The target was a His/Gly/Thr/Pro-type tRNA ligase C-terminal domain-containing protein from Gammaproteobacteria.

Target sequence: GSMERFIGILIENFAGHFPFWFAPKQVVICPITSEADDYGLEVLAACRKAGLRADADLRNEKISYKVREHSLGKVPVILAVGKKE

Starting minibinder sequence: DDKLIDFILEFIKYKLSQGVPVVIQLDETIDEDLFEGLSDWGLIIYIVSDFDSVDIDELEKLVKKYDIKVPIIVIVFDEDDGEKDYIIINENQ

Predicted starting complex, target first:
């Protein structure tokens, strides 16, 4: 379906890169506001159950601050989560 | 809800195998502060519930405002099975 086509587009646009499954921290969940903390912890639990090395950044900081810090720390996947509608 | 999380987990595993750093937003809200922090990151992905819930024109304005060098991909995730669609903003970067 469209996911396979989407994946094909990603492969064409990004040359092969070193896989991140060896990263000590693979995923950081960053709630955009404190109203999303509970949802963020739910997502964190699901990531860990799936075998991913994941943490949540629940600090009362702007989302831009959290994302910049974790990108400088070379975390390969950053999940910005808002309040679930 | 569980279907969205399962989709995200499979997508994360795929991205980890590709080695391309990514920020994924699980919300239709366009947060300008996010763009301020991400001007040089690898890929920006929005996962939304429907195409009309996200302001594409605002995303395009923010790409220009913050000189974003990477594609933004908006993925529509429909909780009924099999209905997914996407668009690409800032494609040829």

All structures and binding outcomes here were computed predictions, and none was measured in an experiment.

The first design, D2N/W41F, ranked better than the starting sequence and became the parent. In the binder's first helix, Asp2 had sat near the target's Glu42, and neutral Asn2 removed that pairing of negative charges. Loop residue Phe41 kept tryptophan's contact with target Ser71 and added Ile78. Either less repulsion or a better ring fit could have helped.

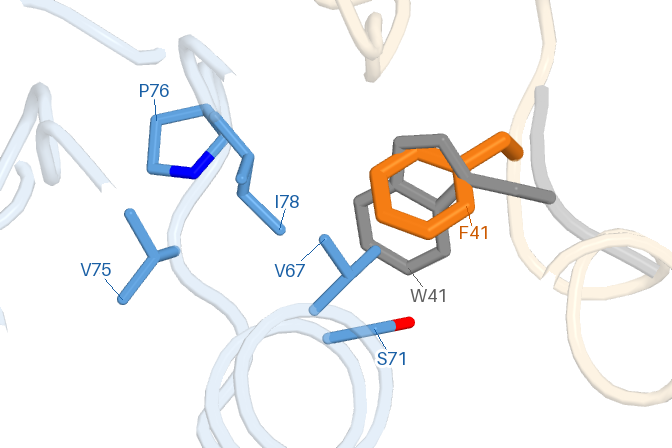
W41F beside target Val67, Ser71 and Ile78, with the old side chain gray, the new one orange and the target's residues blue. Each close-up shows one of several predicted models, with close polar atoms joined by dashes; a bond that most other predictions lack is treated as absent in the text.

I5N/V20F/D40H came out behind the parent in the prediction. Ile5, in the first helix, had rested against target Glu42, while the binder's loop residues Val20 and Asp40 had only grazed the target. The variant could not be placed reliably, so the cause stayed unclear, though a polar asparagine may have been a poor substitute for Ile5.

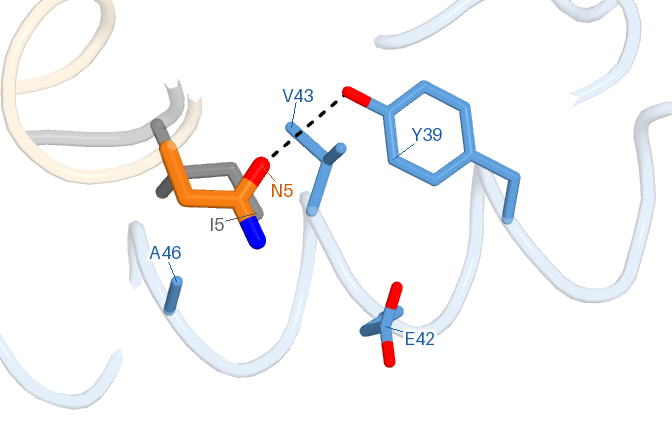
I5N with target Tyr39, Glu42, Val43 and Ala46.

Predicted affinity rose with Q25S/D27S/G37A, and all three swaps were kept. Serines at binder positions 25 and 27, in and just after the first strand, loosened contacts with target Ile32, Ala80 and Gly82. In the second helix, Ala37 met target Ser64 and Val67, where glycine had only brushed Arg68. Alanine adds nonpolar surface and stabilizes helices, making it a plausible but unproven source of the gain.

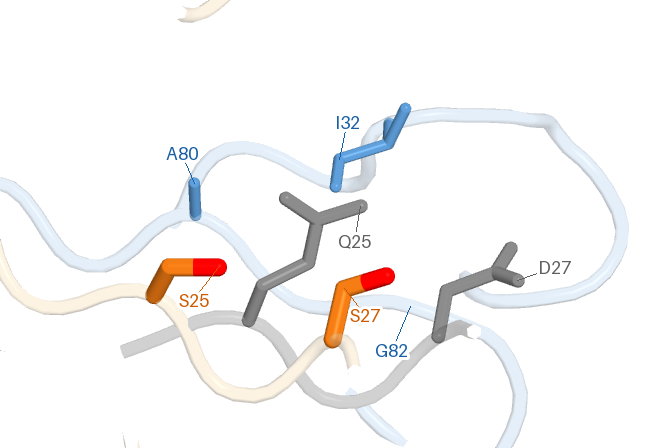
Q25S and D27S with target Ile32, Ala80 and Gly82.

F11A/L16I/L34T was strongly disfavored by the calculation. Leu16, in the first helix, had lain against target Phe20, Gln26 and Pro76, and Leu34, in the second, against Ile63 and Ala80. Binder Phe11 had made no consistent contact. No dependable complex emerged, perhaps because two hydrophobic anchors were disturbed at once.

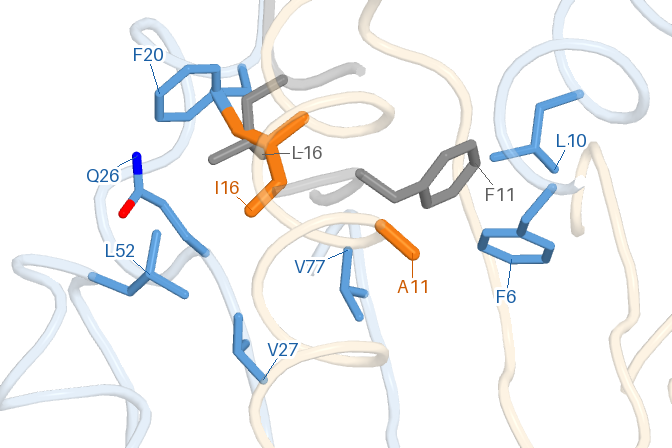
L16I and F11A with target Phe6, Leu10, Phe20, Gln26 and Val77.

L26Q, a single swap in the first strand, ranked worse. Gln26 kept the backbone hydrogen bond to target Ala80 and gained hydrogen bonds to Tyr39 and the Gly82 backbone, but lost leucine's contact with Val81. The new bonds apparently did not make up for leucine's fit and the cost of drawing a polar amide out of water.

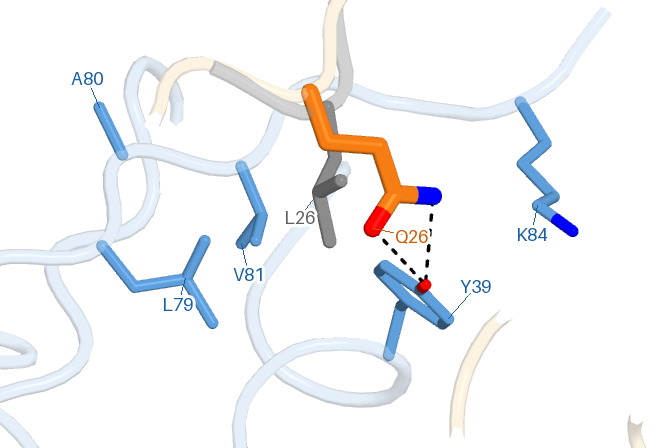
L26Q with target Tyr39, Leu79, Ala80 and Val81.

With L16F/S27I, predicted affinity fell. Phe16 stayed against target Phe20 but lost the backbone hydrogen bond to it, and exchanged Gln26 and Pro76 for Val27, Leu52 and Val77. Binder Ile27 made fuller contact than serine, with target Ile32, Ala80 and Val81. Elsewhere, binder Ile12 lost target Val27 and binder Pro21 lost target Phe20, suggesting that the added bulk upset neighboring residues.

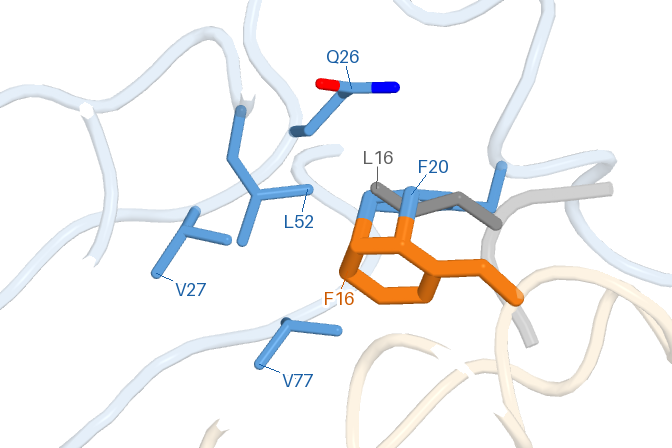
L16F with target Phe20, Gln26, Val27, Leu52 and Val77, the old binder laid onto the new pose.

K15A came out far ahead in the prediction and became the parent. Position 15, in the first helix, made only glancing contact either way, with target Ile11 and Phe20 as lysine and with Ile7 and Phe20 as alanine. Its neighbors gained, however: binder Phe11 reached target Met3, and binder Tyr14 reached Met3 and Ile7. Removing a long, charged side chain probably let the helix settle against this hydrophobic surface.

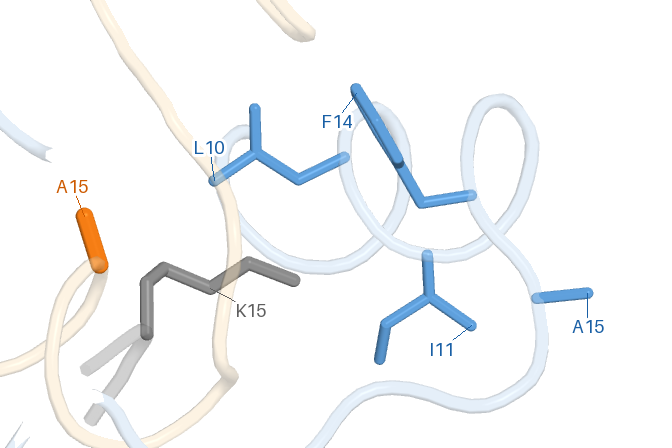
K15A with target Leu10, Ile11, Phe14 and Ala15.

L9V/F41I/G42D left the ranking essentially unchanged and was not kept. In the first helix, Val9 held target Ala46 and Cys47 but no longer reached Ala50. Binder Ile41 lost target Ile78 and only skimmed Ser71, and Asp42 beside it had no lasting partner. Gains by binder Ile5 and Ile12 may have offset these losses and others on the target's Met3 and Leu10.

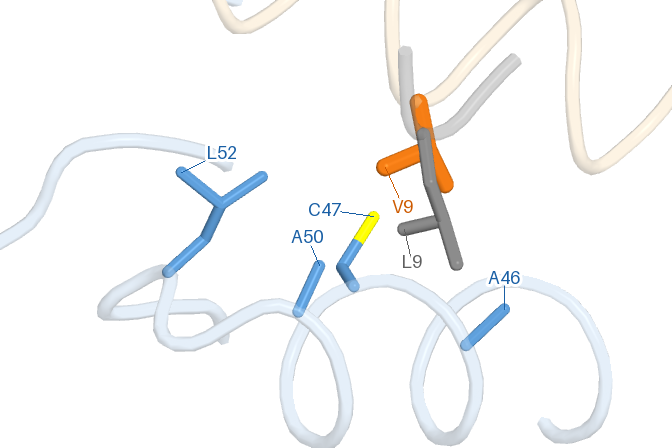
L9V with target Ala46, Cys47, Ala50 and Leu52.

The calculation disfavored I12L/N92L. In the first helix, Leu12 kept isoleucine's contact with target Val77 but traded Leu79 for Val27 and Leu52. Near the binder's C-terminus, Leu92 gained only a faint contact with target Asn13. Isoleucine's shape may have suited the site beside Leu79 better, though the swaps were not tested apart.

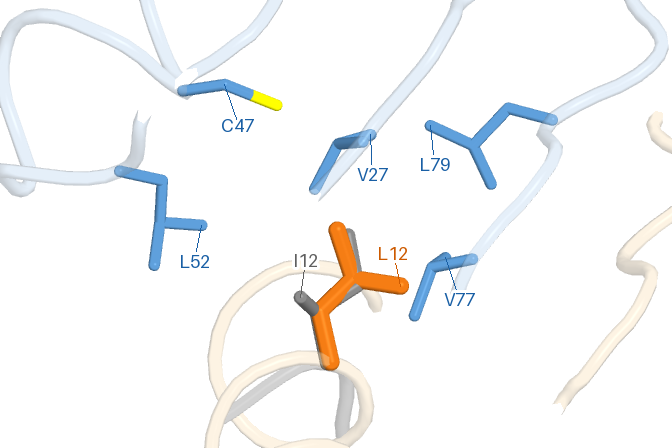
I12L with target Val27, Leu52, Val77 and Leu79.

Predicted affinity decreased sharply with I12K/S17D. In the parent's first helix, Ile12 had sat on target Val77 and Leu79, and Ser17 against Trp21. The variant had no trustworthy binding arrangement. Both swaps put charges against nonpolar side chains, and burying a lysine at position 12 was likely to be especially costly.

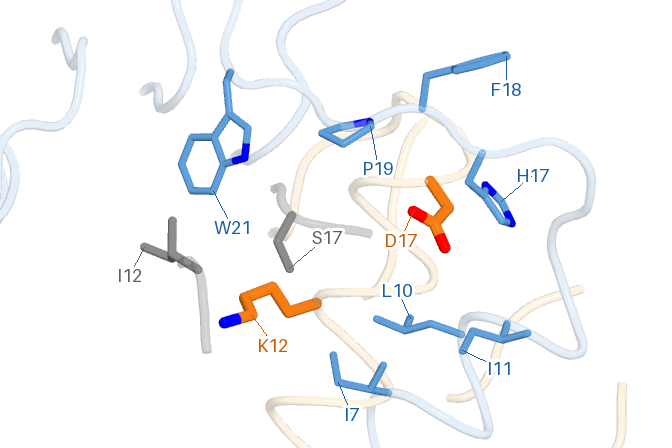
I12K and S17D, laid onto the parent's pose, with target Ile7, Leu10, Ile11, Pro19 and Trp21.

L16I/I73F ranked below the parent. Binder Ile16 kept its contacts with target Phe20 and Gln26 and added Trp21, but lost Pro76 and Val77. In the third strand, Phe73 extended isoleucine's contact with target Phe6 to Ile9 and Leu10, while binder Phe11 and Tyr14 lost target Met3. Branching close to the backbone may have kept Ile16 from reaching as far as leucine.

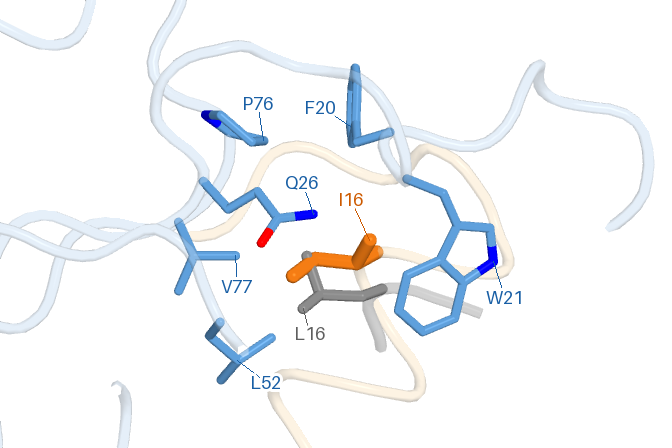
L16I with target Phe20, Trp21, Gln26, Pro76 and Val77.

L26F/P71N also fell behind in the prediction. Binder Phe26 preserved the backbone bond to target Ala80 and the contact with Val81, and added Tyr39. In a binder loop, Asn71 kept target Ile9 but lost Asn13. The contacts did not clearly explain the result, though losing proline's rigidity could have contributed.

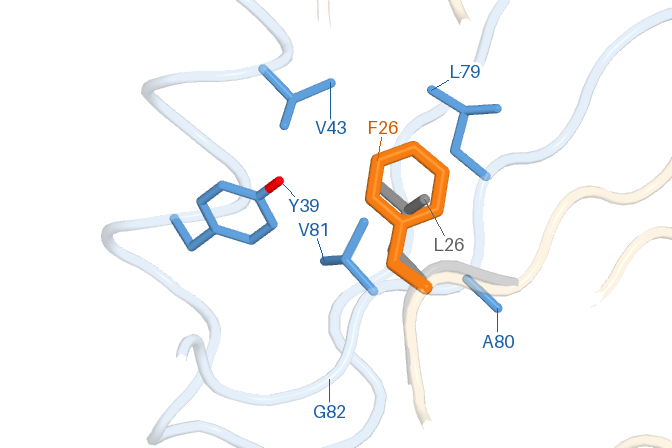
L26F with target Tyr39, Val43, Ala80 and Val81.

L16W/L26Q/G42M ranked far worse. Binder Trp16 lost target Phe20 and Val77 and picked up Trp21 and Ala23. Binder Gln26 again gave up target Val81 for hydrogen bonds, and loop residue Met42 reached target Phe18. The whole binder shifted, parting Leu9 from target Ala50 and Ile12 from target Leu79. Tryptophan was probably too large for its site, adding to a swap already disfavored on its own.

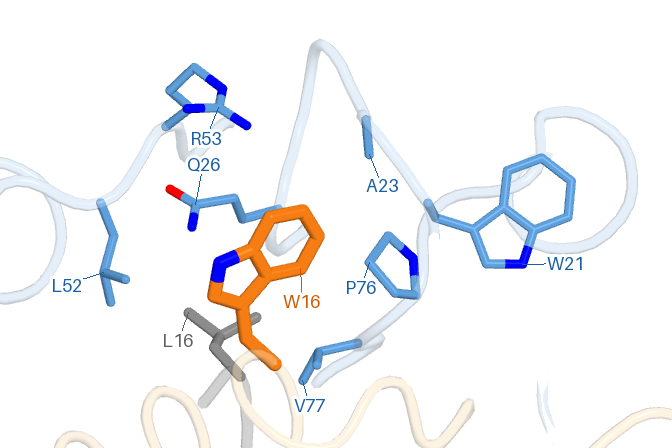
L16W with target Trp21, Ala23, Gln26, Pro76 and Val77.

Predicted affinity fell steeply with L16T/I24V. Binder Thr16 still touched target Phe20 but lost the backbone bond to it, along with Gln26, Pro76 and Val77. In the first strand, Val24 retained isoleucine's backbone bonds to target Ile78 and Ala80 and its contact with Leu79. That pointed to the short, polar threonine as the likelier cause.

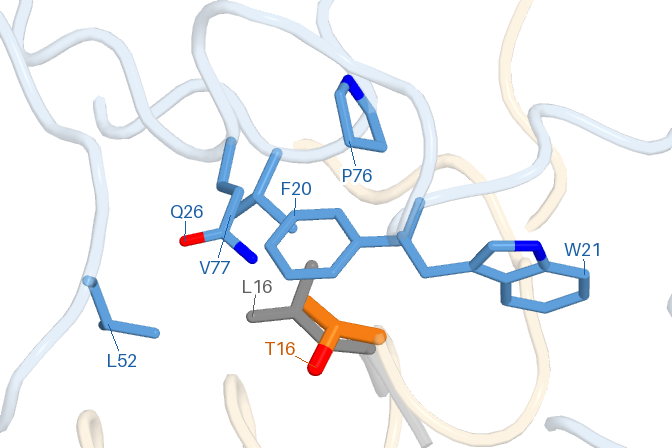
L16T with target Phe20, Gln26, Pro76 and Val77.

P21K/D31E was favored by the calculation and became the parent. Just before the first strand, Pro21 had touched target Phe14, Phe20 and Pro76. Lys21 kept Pro76 and hydrogen-bonded to both the side chain and backbone of target Ser71, which proline could not do. In another loop, Glu31 lay against target Ile32, where aspartate had met Ile63. The new bonds may have driven the gain, which came even though binder Phe11 and Tyr14 lost target Met3.

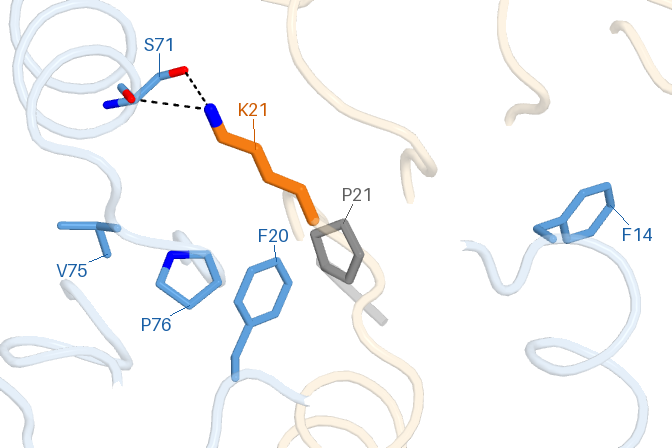
P21K with target Phe14, Phe20, Ser71 and Pro76.

I5L/S25D made no appreciable difference to predicted affinity, so the parent stayed. Binder Leu5 leaned on target Val43 instead of Glu42. Binder Asp25 sat more firmly on target Ala80 than serine had, while neighboring Leu26 lost a backbone bond to target Gly82. Both sites seemed tolerant of these swaps, unless their effects canceled.

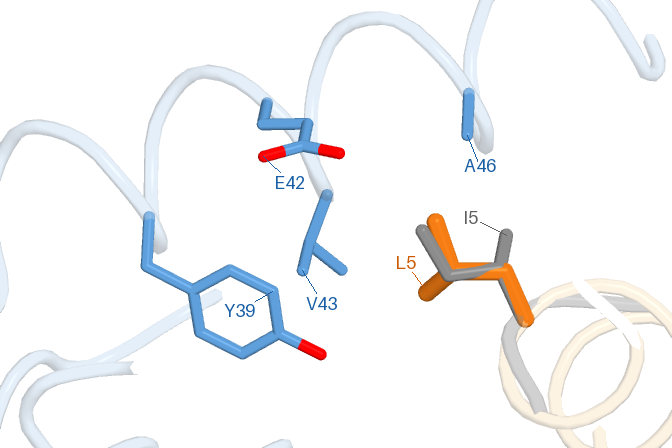
I5L with target Glu42, Val43 and Ala46.

E36K/G42D/D50S came out ahead in the prediction and was carried forward. In the second helix, Lys36 kept the hydrogen bond from its backbone to target Arg68 but brought a positive charge near target Lys62. Binder positions 42 and 50 had no stable contact before or after. The swapped residues' own contacts did not explain the gain, which may have been indirect: binder Asp33 newly met target Lys62 and Ile63, and binder Glu28 reached target Glu85.

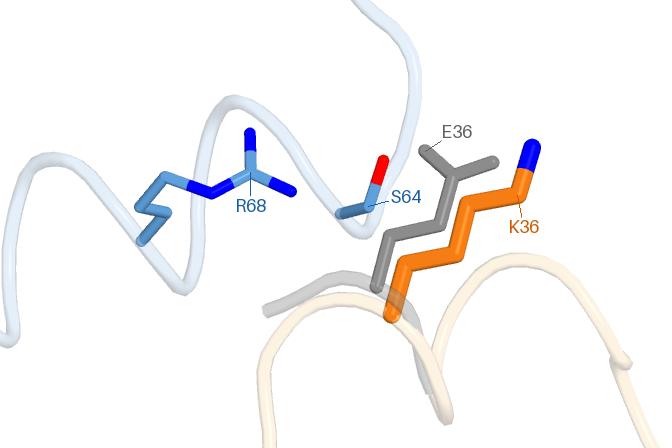
E36K with target Ser64 and Arg68.

Predicted affinity decreased with F11Y/G19Y/V23I. Binder Tyr11, like phenylalanine, had no regular partner. Tyr19 lay on target Pro19 and Phe20, and Ile23, in the first strand, on target Val67 and Ile78, all of which the smaller residues had only brushed. Binder Glu28 lost target Glu85. The added contacts offered no explanation, but the loop may have needed glycine's backbone freedom at position 19.

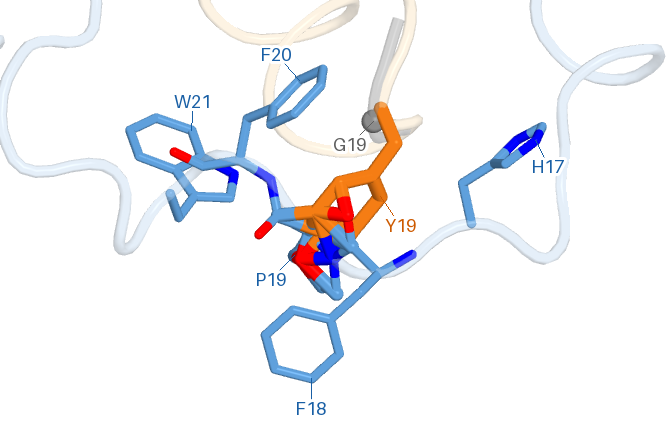
G19Y with target His17, Phe18, Pro19 and Phe20.

The best design overall carried D2N/K15A/P21K/Q25S/D27S/D31E/E36K/G37A/W41F/G42D/D50S. It ranked far better than the start, and its interface was predicted with confidence.

Best sequence: DNKLIDFILEFIKYALSQGVKVVISLSETIEEDLFKALSDFDLIIYIVSSFDSVDIDELEKLVKKYDIKVPIIVIVFDEDDGEKDYIIINENQ

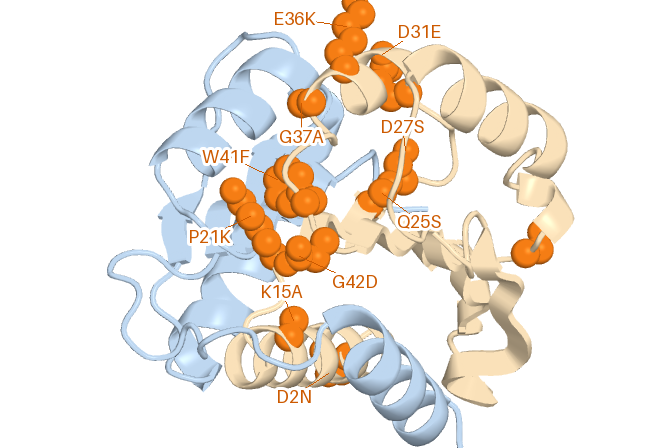
The whole final complex, with the target pale blue, the binder pale orange and side chains that differ from the start as orange spheres.

The predictions favored a binder that paired a strand with the target and set helices against the hydrophobic surfaces around it. Binder Val22, Ile24 and Leu26 made backbone hydrogen bonds along target Pro76, Ile78, Ala80 and Gly82, while their aliphatic side chains covered Val77, Leu79 and Val81. In the first helix, Leu9 met target Ala46, Cys47 and Ala50, Ile12 met Val27, Val77 and Leu79, and Leu16 fitted among Phe20, Trp21, Gln26, Pro76 and Val77. Every design that replaced Ile12, Leu16 or Leu26 ranked worse, although only L26Q was tested alone.

The clearest single preference was for small, neutral alanine over lysine at binder position 15. Favored designs also had a hydrogen-bond donor at 21 reaching target Ser71, and nonpolar Leu34, Ala37 and Phe41 around target Val67. The calculations argued against charged or polar side chains at binder positions 12, 16 and 26, against larger or differently branched residues at 16, and against assuming that extra contacts would raise predicted affinity.